The target is TusD, a sulfurtransferase complex subunit from Psychrobacter.

Target sequence: MTTTTPLLLITADPSHPLAHLALRYARAYLNGAANSDDIDHTDTNSTGTGGSDNATSEQPLLNVFFYGDSAHIANRLRWQSADQLDLTKEWQSLAEQYQLPLPVCVSTALSRGVSDVDNSSRHQLDGTNLATGFTLVGLSELAMMMQDDCRLIQF

Starting nanobody, numbered sequentially like the target: QVQLQESGGGLVQAGGSLRLSCAASRSIFLFSVVNWYRQPPGMQRELVATINVMEKIDYADSVKGRFTISRDRARNTVYLQMNSLKPEDTGVYYCNAQQLVRRSGSYYDYWGQGTQVTVSS

Co-folded model of the target and the binder:
């Protein structure tokens, strides 16, 4: 229906019900959008052109951004009992299925002990634990997503 | 607006090496897939290398073992290291980034301007 891209700003800790709701929302939205889109000409018809162009009306299907306590979702070492849904693996599966980028605020990740190779080297940290598929980025990326015409949904 | 800029092309003798860079005006890791394509003289553009969100990498058979795609997160840059270059590697090399868009769940392509690679025998 709407042409406005949802931006899921995910802030809730992995144990919070809102963290699970965010995943369910993203999955349902992507499944519904992929199956219910019209039979318009797609990448098989190649609408792509180089660099910036007037195809600015083409908007991402979905944007997600992990900020604050949700940075723990990107920790591959976060243990989860077998009777609990593993949000880290569920987000990785969704990212692989739809090639959905999973940006995480670098400052809130680092302050919570979640780091990648580059940041651990730069800050002389002893180890890395960022789960594959997640990317540590600056808040400028969130700001740019919000500058676009978007439908912000915070969890 | 996303802008992609390739660099590192030039003239090199067969057997030599070049390193191409693709820099983006936004974090290149926010895109679904980043590709290197090349267009040999008088031929159609062809895929050379790809890296996706889950860091899965694929190469065209013609370059496997000689070319390496990599990311530098600190510099927001994707590289193509090209070793053991052959005259048939001559062409314009393009960086391409794909993003999943609302219209039918398809990918929208962003392209750089291209950088010329010429391999002399």
């Amino acid at each position: 229906m709407t042409t406005t891209t949802p931006l899921l700003l995910i802030t809730a800790d992995p144990s919070h019900p809102l963290a699970h709701l965010a995943l369910r929302y993203a999955r349902a939205y992507l499944n519904g959008a992929a199956n219910s889109d019209d039979i318009d000409h797609t990448d098989t018809n190649s609408t792509g052109t180089g660099g910036s162009d007037n195809a600015t009306s083409e908007q991402p299907l979905l944007n997600v951004f992990f900020y604050g306590d949700s940075a723990h979702i990107a920790n591959r070492l976060r243990w989860q009992s077998a009777d609990q849904l593993d949000l880290t693996k569920e987000w990785q599966s969704l990212a692989e299925q739809y090639q959905l980028p999973l940006p995480v605020c670098v400052s809130t990740a680092l302050s919570r002990g979640v780091s990648d190779v580059d940041n651990s080297s730069r800050h002389q940290l002893d180890g890395t634990n960022l789960a594959t598929g997640f990317t540590l980025v600056g808040l400028s990326e969130l700001a740019m997503m919000m500058q676009d015409d978007c439908r912000l949904i915070q969890f | 607006q996303v802008q992609l800029q390739e660099s590192g092309g030039g003239l090199v003798q067969a057997g030599g090496s070049l390193r191409l860079s693709c820099a983006a005006s936004r974090s290149i890791f926010l895109f679904s897939v980043v590709n290197w394509y090349r267009q040999p003289p008088g031929m159609q553009r062809e895929l050379v290398a790809t890296i996706n969100v889950m860091e899965k990498i694929d190469y065209a058979d013609s370059v496997k073992g000689r070319f390496t795609i990599s990311r530098d997160r600190a510099r927001n840059t994707v590289y193509l290291q090209m070793n053991s270059l052959k005259p048939e590697d001559t062409g314009v090399y393009y960086c391409n980034a794909q993003q999943l868009v609302r219209r039918s769940g398809s990918y929208y392509d962003y392209w750089g301007q291209g950088t010329q690679v010429t391999v002399s025998s």

All structures and binding outcomes described here are computational predictions, not measurements.

The first candidate carries V101L in CDR3, where the binder's valine only grazes target loop residues E58 to L61. The substitution is predicted to be tolerated. Leucine rests against target E58 and the binder shifts, gaining some hydrogen bonds and losing another. The extra carbon seems to offer little at this partly polar loop, and the starting design remains the incumbent.

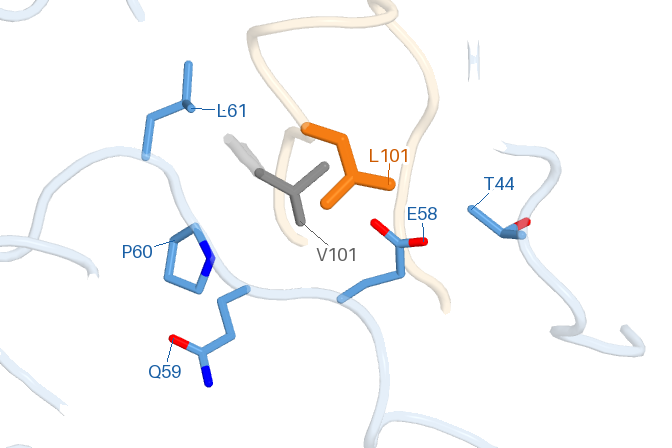
Binder V101L beside target E58 to L61, with the old side chain gray, the new one orange and target residues blue. In every panel, a dashed line is a polar contact in that particular model; the description keeps to bonds found in a majority of the models.

The next candidate combines S27N in CDR1 with V53N in CDR2. The serine lies at the fringe of target E141, while the valine packs against target Q99 and hydrogen-bonds to it through the backbone. Together they are predicted to be advantageous. In a shifted pose, binder N53 hydrogen-bonds to the backbone of target A95 and L100, while binder N27 only brushes target V137 and E141. An amide can satisfy exposed backbone groups as valine's side chain cannot, but this comparison cannot apportion the credit. Both substitutions enter the incumbent.

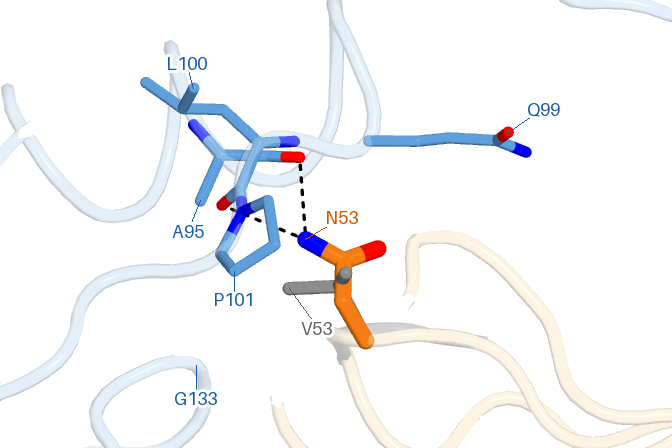
Binder V53N with target A95, Q99, L100 and P101.

In CDR1, L30Y replaces a leucine lying across target strand residues P103, T135 and V137 and helix residue E141. This is predicted to be damaging. Tyrosine keeps only V137, the binder moves, and binder S32 and N53 lose their hydrogen bonds to the target backbone. The rigid ring probably fits this largely nonpolar patch less well than leucine, which is retained.

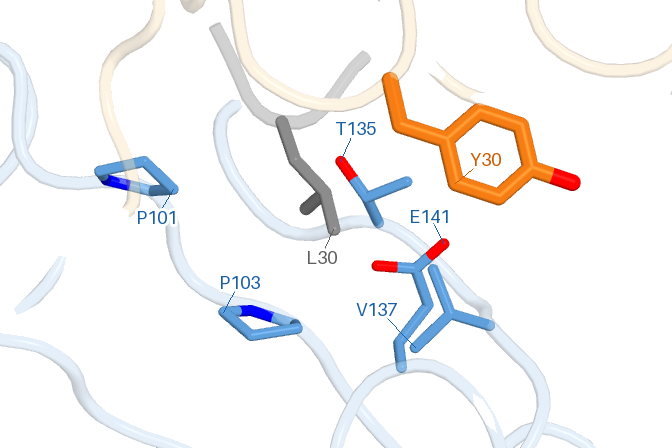
Binder L30Y with target P101, P103, T135, V137 and E141.

Q99V alters the binder's own Q99, a CDR3 residue in marginal contact with target P60. The prediction is that it is severely damaging. No reliable bound arrangement emerges, so contacts cannot explain the loss. The glutamine may help shape CDR3, and it stays.

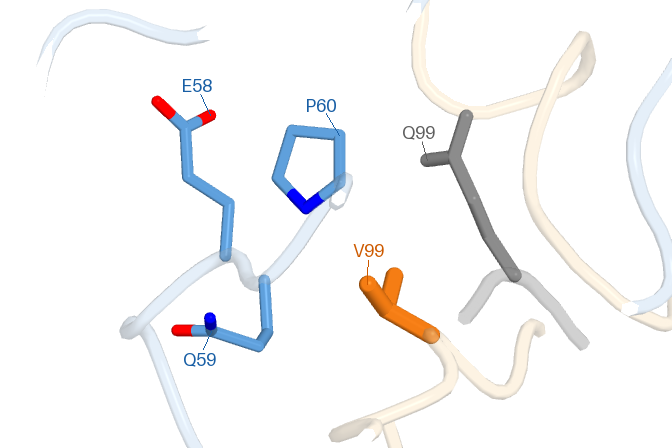
Binder Q99V near target E58, Q59 and P60.

The neighboring substitution, L100R, changes a binder leucine that packs against target L61 and pairs with it backbone to backbone. It is predicted to be advantageous. The pose adjusts, and arginine still lies against L61. Its long aliphatic stem can plausibly stand in for leucine while offering a polar tip, although the contacts do not clearly account for the gain. The candidate becomes the incumbent.

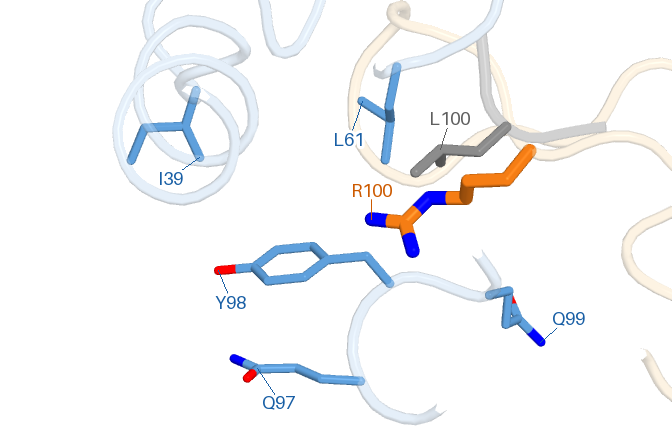
Binder L100R with target L61, Q97, Y98 and Q99.

Further along CDR3, Y108V removes an aromatic ring resting on target E58. The change is predicted to be tolerated. Valine maintains that contact, and binder R102 gains packing against target P60, suggesting that the ring is dispensable here. With no clear gain, the incumbent keeps its tyrosine.

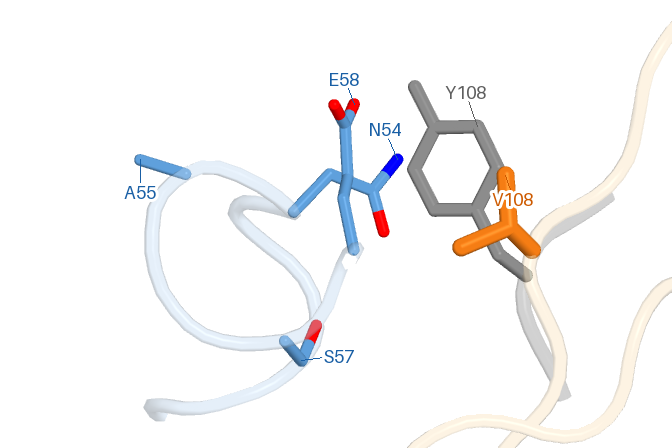
Binder Y108V with target N54, A55, S57 and E58.

Y107F deletes the hydroxyl from a CDR3 tyrosine that both packs against and hydrogen-bonds to target Q99. This candidate is predicted to be advantageous. Phenylalanine preserves the packing, and binder R100 now hydrogen-bonds to Q99. The ring therefore seems to be the useful part, with the polar role passing to a neighbor. The incumbent takes on F107.

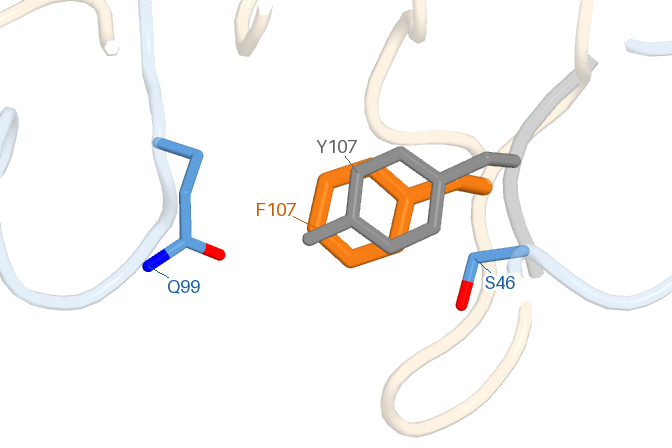
Binder Y107F with target S46 and Q99.

F29V and L30Y are then introduced together in CDR1. The phenylalanine contacts target T135, and the leucine now covers target P101, P103, T135, V137 and E141. The pair is predicted to be strongly damaging. Valine still reaches T135, but tyrosine trades much of the patch for contact with target M145 and a hydrogen bond to E141. Binder S32 and N53 lose hydrogen bonds, and framework R73 loses its salt bridge to target D116. Poor seating of CDR1 is a likely cause, though the substitutions cannot be judged separately here. Neither is kept.

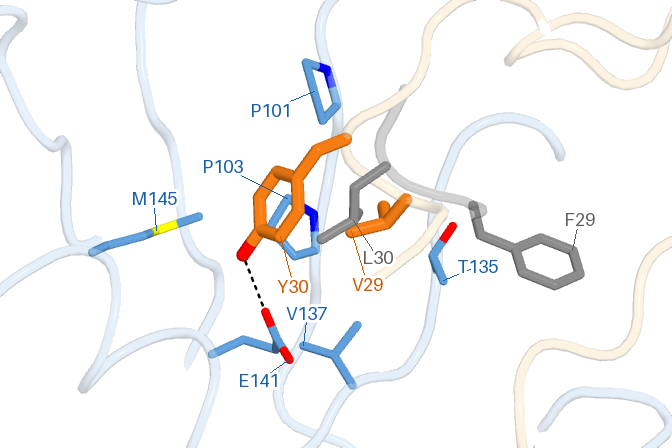
Binder F29V and L30Y with target P101, P103, T135, V137, E141 and M145.

The following candidate places L30Y alone in the same incumbent, replacing the leucine that spans that patch. It is predicted to be severely damaging. Tyrosine touches only target P101 and T135, while binder R73 loses its salt bridges to target D116 and D118 and its hydrogen bond to the backbone of target L136. L30Y thus suffices for a large loss without F29V, apparently by disturbing contacts well beyond its own site. Leucine stays.

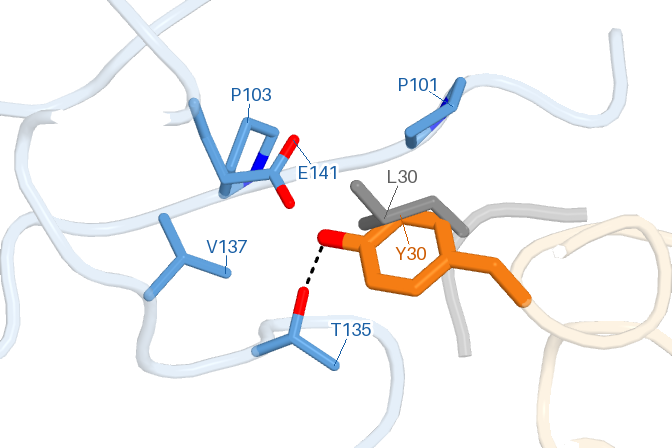
Binder L30Y against target P101, P103, T135, V137 and E141.

R102Y exchanges a CDR3 arginine that forms a salt bridge with target D38, hydrogen-bonds to target T3 and Q59, and lies along target Q59 to L61. The substitution is predicted to be highly damaging. In an altered pose, tyrosine packs against target L30, L61, Y98 and Q99 and finds new backbone hydrogen bonds, but binder R100 and V101 lose their packing on the target loop. A neutral ring apparently cannot replace arginine's charge and reach, so the incumbent stands.

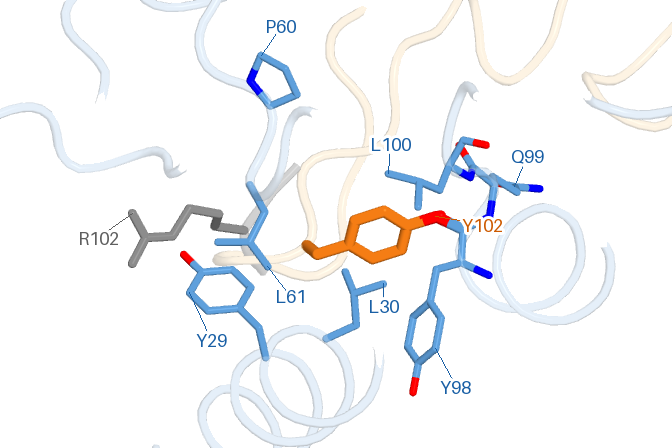
Binder R102Y with target Y29, L30, L61, Y98, Q99 and L100.

N27S restores the original CDR1 serine in place of an asparagine that merely skims target V137 and E141. The reversion is predicted to be strongly damaging. Serine packs against E141, but the binder shifts: its F29 moves onto target P101 and P103, and its L30 loses those residues and target T135. Asparagine may matter by positioning CDR1 more than by touching the target, and it is retained.

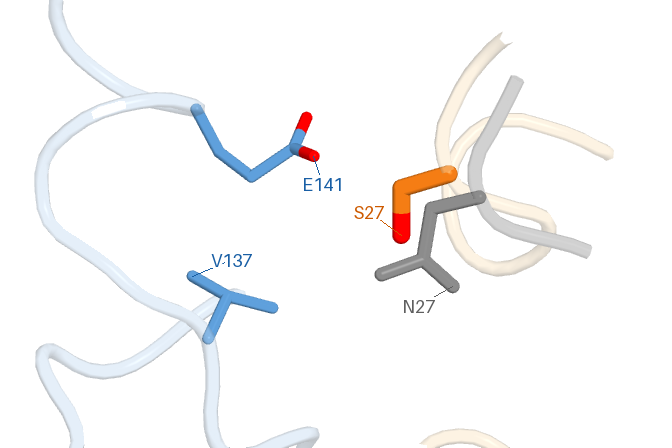
Binder N27S near target V137 and E141.

Another candidate pairs L30Y with Y108V, changing the binder leucine on the patch around target P103 and the tyrosine on target E58. This combination is predicted to be very damaging. The pose changes, binder Y30 scarcely reaches target P101, E141 and M145, and binder V108 has no persistent contact. The earlier single substitutions point to L30Y as the likelier cause. Both are discarded.

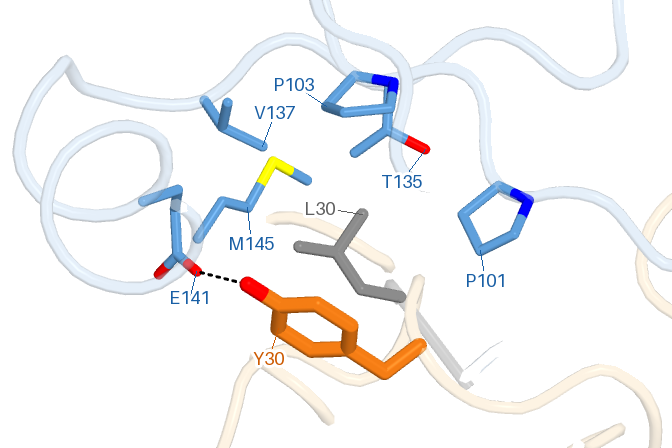
Binder L30Y with target P101, P103, T135, V137, E141 and M145.

S32T adds a methyl group to a CDR1 serine that sits against target Q99 and hydrogen-bonds to its backbone. It is predicted to be severely damaging. Threonine holds no stable contact, binder L30 loses target P101 and P103, and binder N53 loses its bond to target L100. The site probably lacks room for a branched side chain, and serine remains.

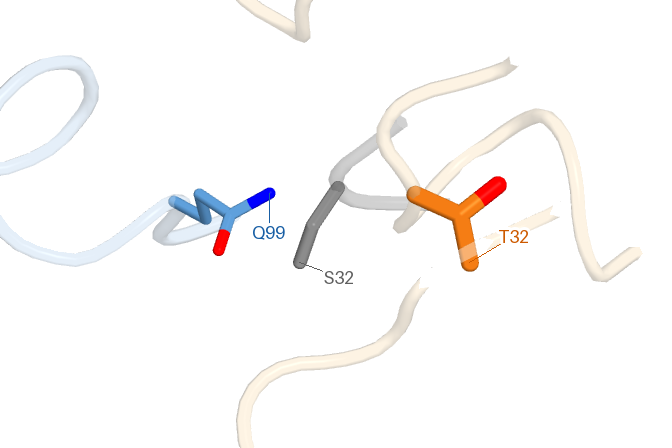
Binder S32T beside target Q99.

L30Y is next combined with I57L, joining the change at the patch-covering leucine to one at a CDR2 isoleucine with no lasting target contact. The result is predicted to be strongly damaging. Binder L57 also stays clear of the target, while binder Y30 keeps target T135, V137 and E141 but loses both prolines. The binder shifts, its R73 loses target D118, and its acidic D72 approaches that same aspartate. This resembles the disruption from L30Y alone and says little about I57L. The incumbent is unchanged.

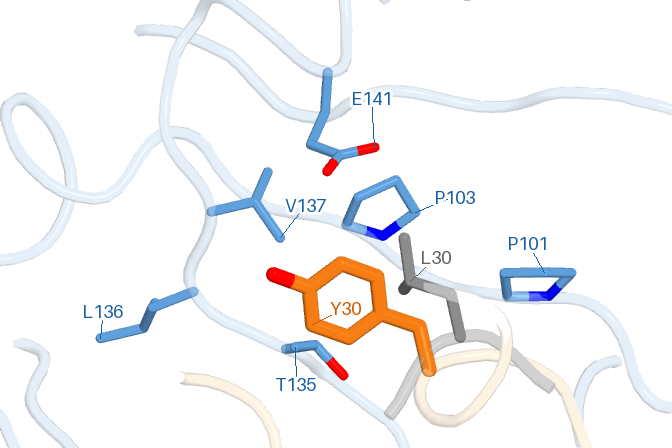
Binder L30Y with target P101, P103, T135, L136, V137 and E141.

N53V returns valine to CDR2, removing the asparagine that packs against target Q99 and bonds to the backbone of target A95 and L100. This reversion is predicted to be tolerated. Valine packs against target Q99 and P101, which may offset the lost hydrogen bonds. Set beside N27S, this suggests that position 27 is the more important of the pair introduced together, at least in this background. The incumbent keeps N53.

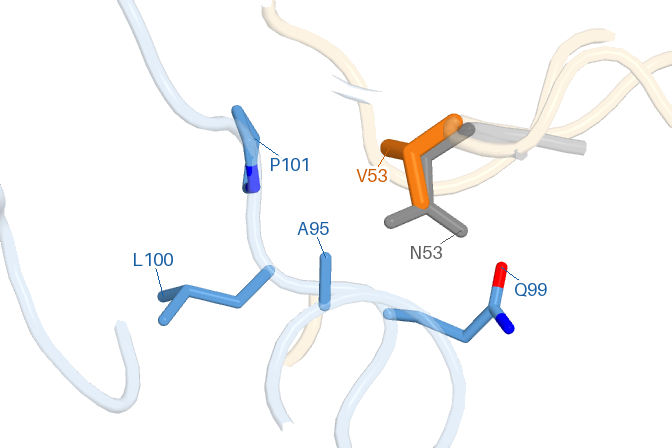
Binder N53V with target A95, Q99, L100 and P101.

The best design overall carries S27N, V53N, L100R and Y107F. It is predicted to bind far better than the start, with a confidently modelled interface.

Final sequence: QVQLQESGGGLVQAGGSLRLSCAASRNIFLFSVVNWYRQPPGMQRELVATINNMEKIDYADSVKGRFTISRDRARNTVYLQMNSLKPEDTGVYYCNAQQRVRRSGSFYDYWGQGTQVTVSS

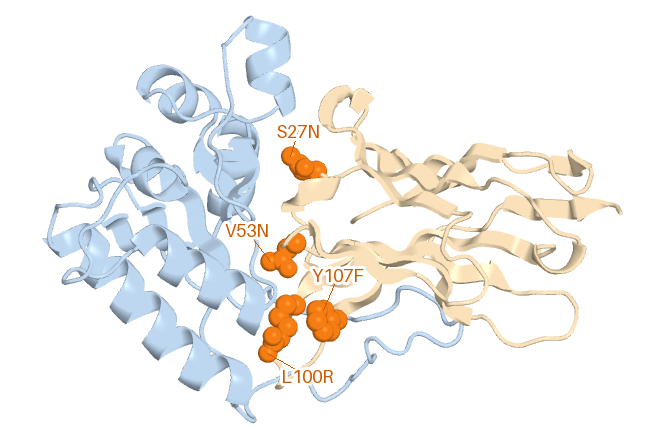
The final complex, with the target pale blue, the binder pale orange and side chains that differ from the start as orange spheres.

For this target, the predictions favor a CDR1 with leucine at 30 on the patch around target P101, P103 and V137, a small serine at 32 against target Q99, and asparagine at 27. In CDR3 they favor glutamine at 99, arginine at 100 along target L61, arginine at 102 reaching target D38, and phenylalanine at 107 on target Q99. Binder M54 packing near target A95 and binder R73 pairing with target D116 and D118 also support the modelled interface, though neither was varied. Binder positions 53, 101 and 108 accept the alternatives tried singly. The predictions argue against tyrosine at 30 or 102, branching at 32, valine at 99, and a return to serine at 27.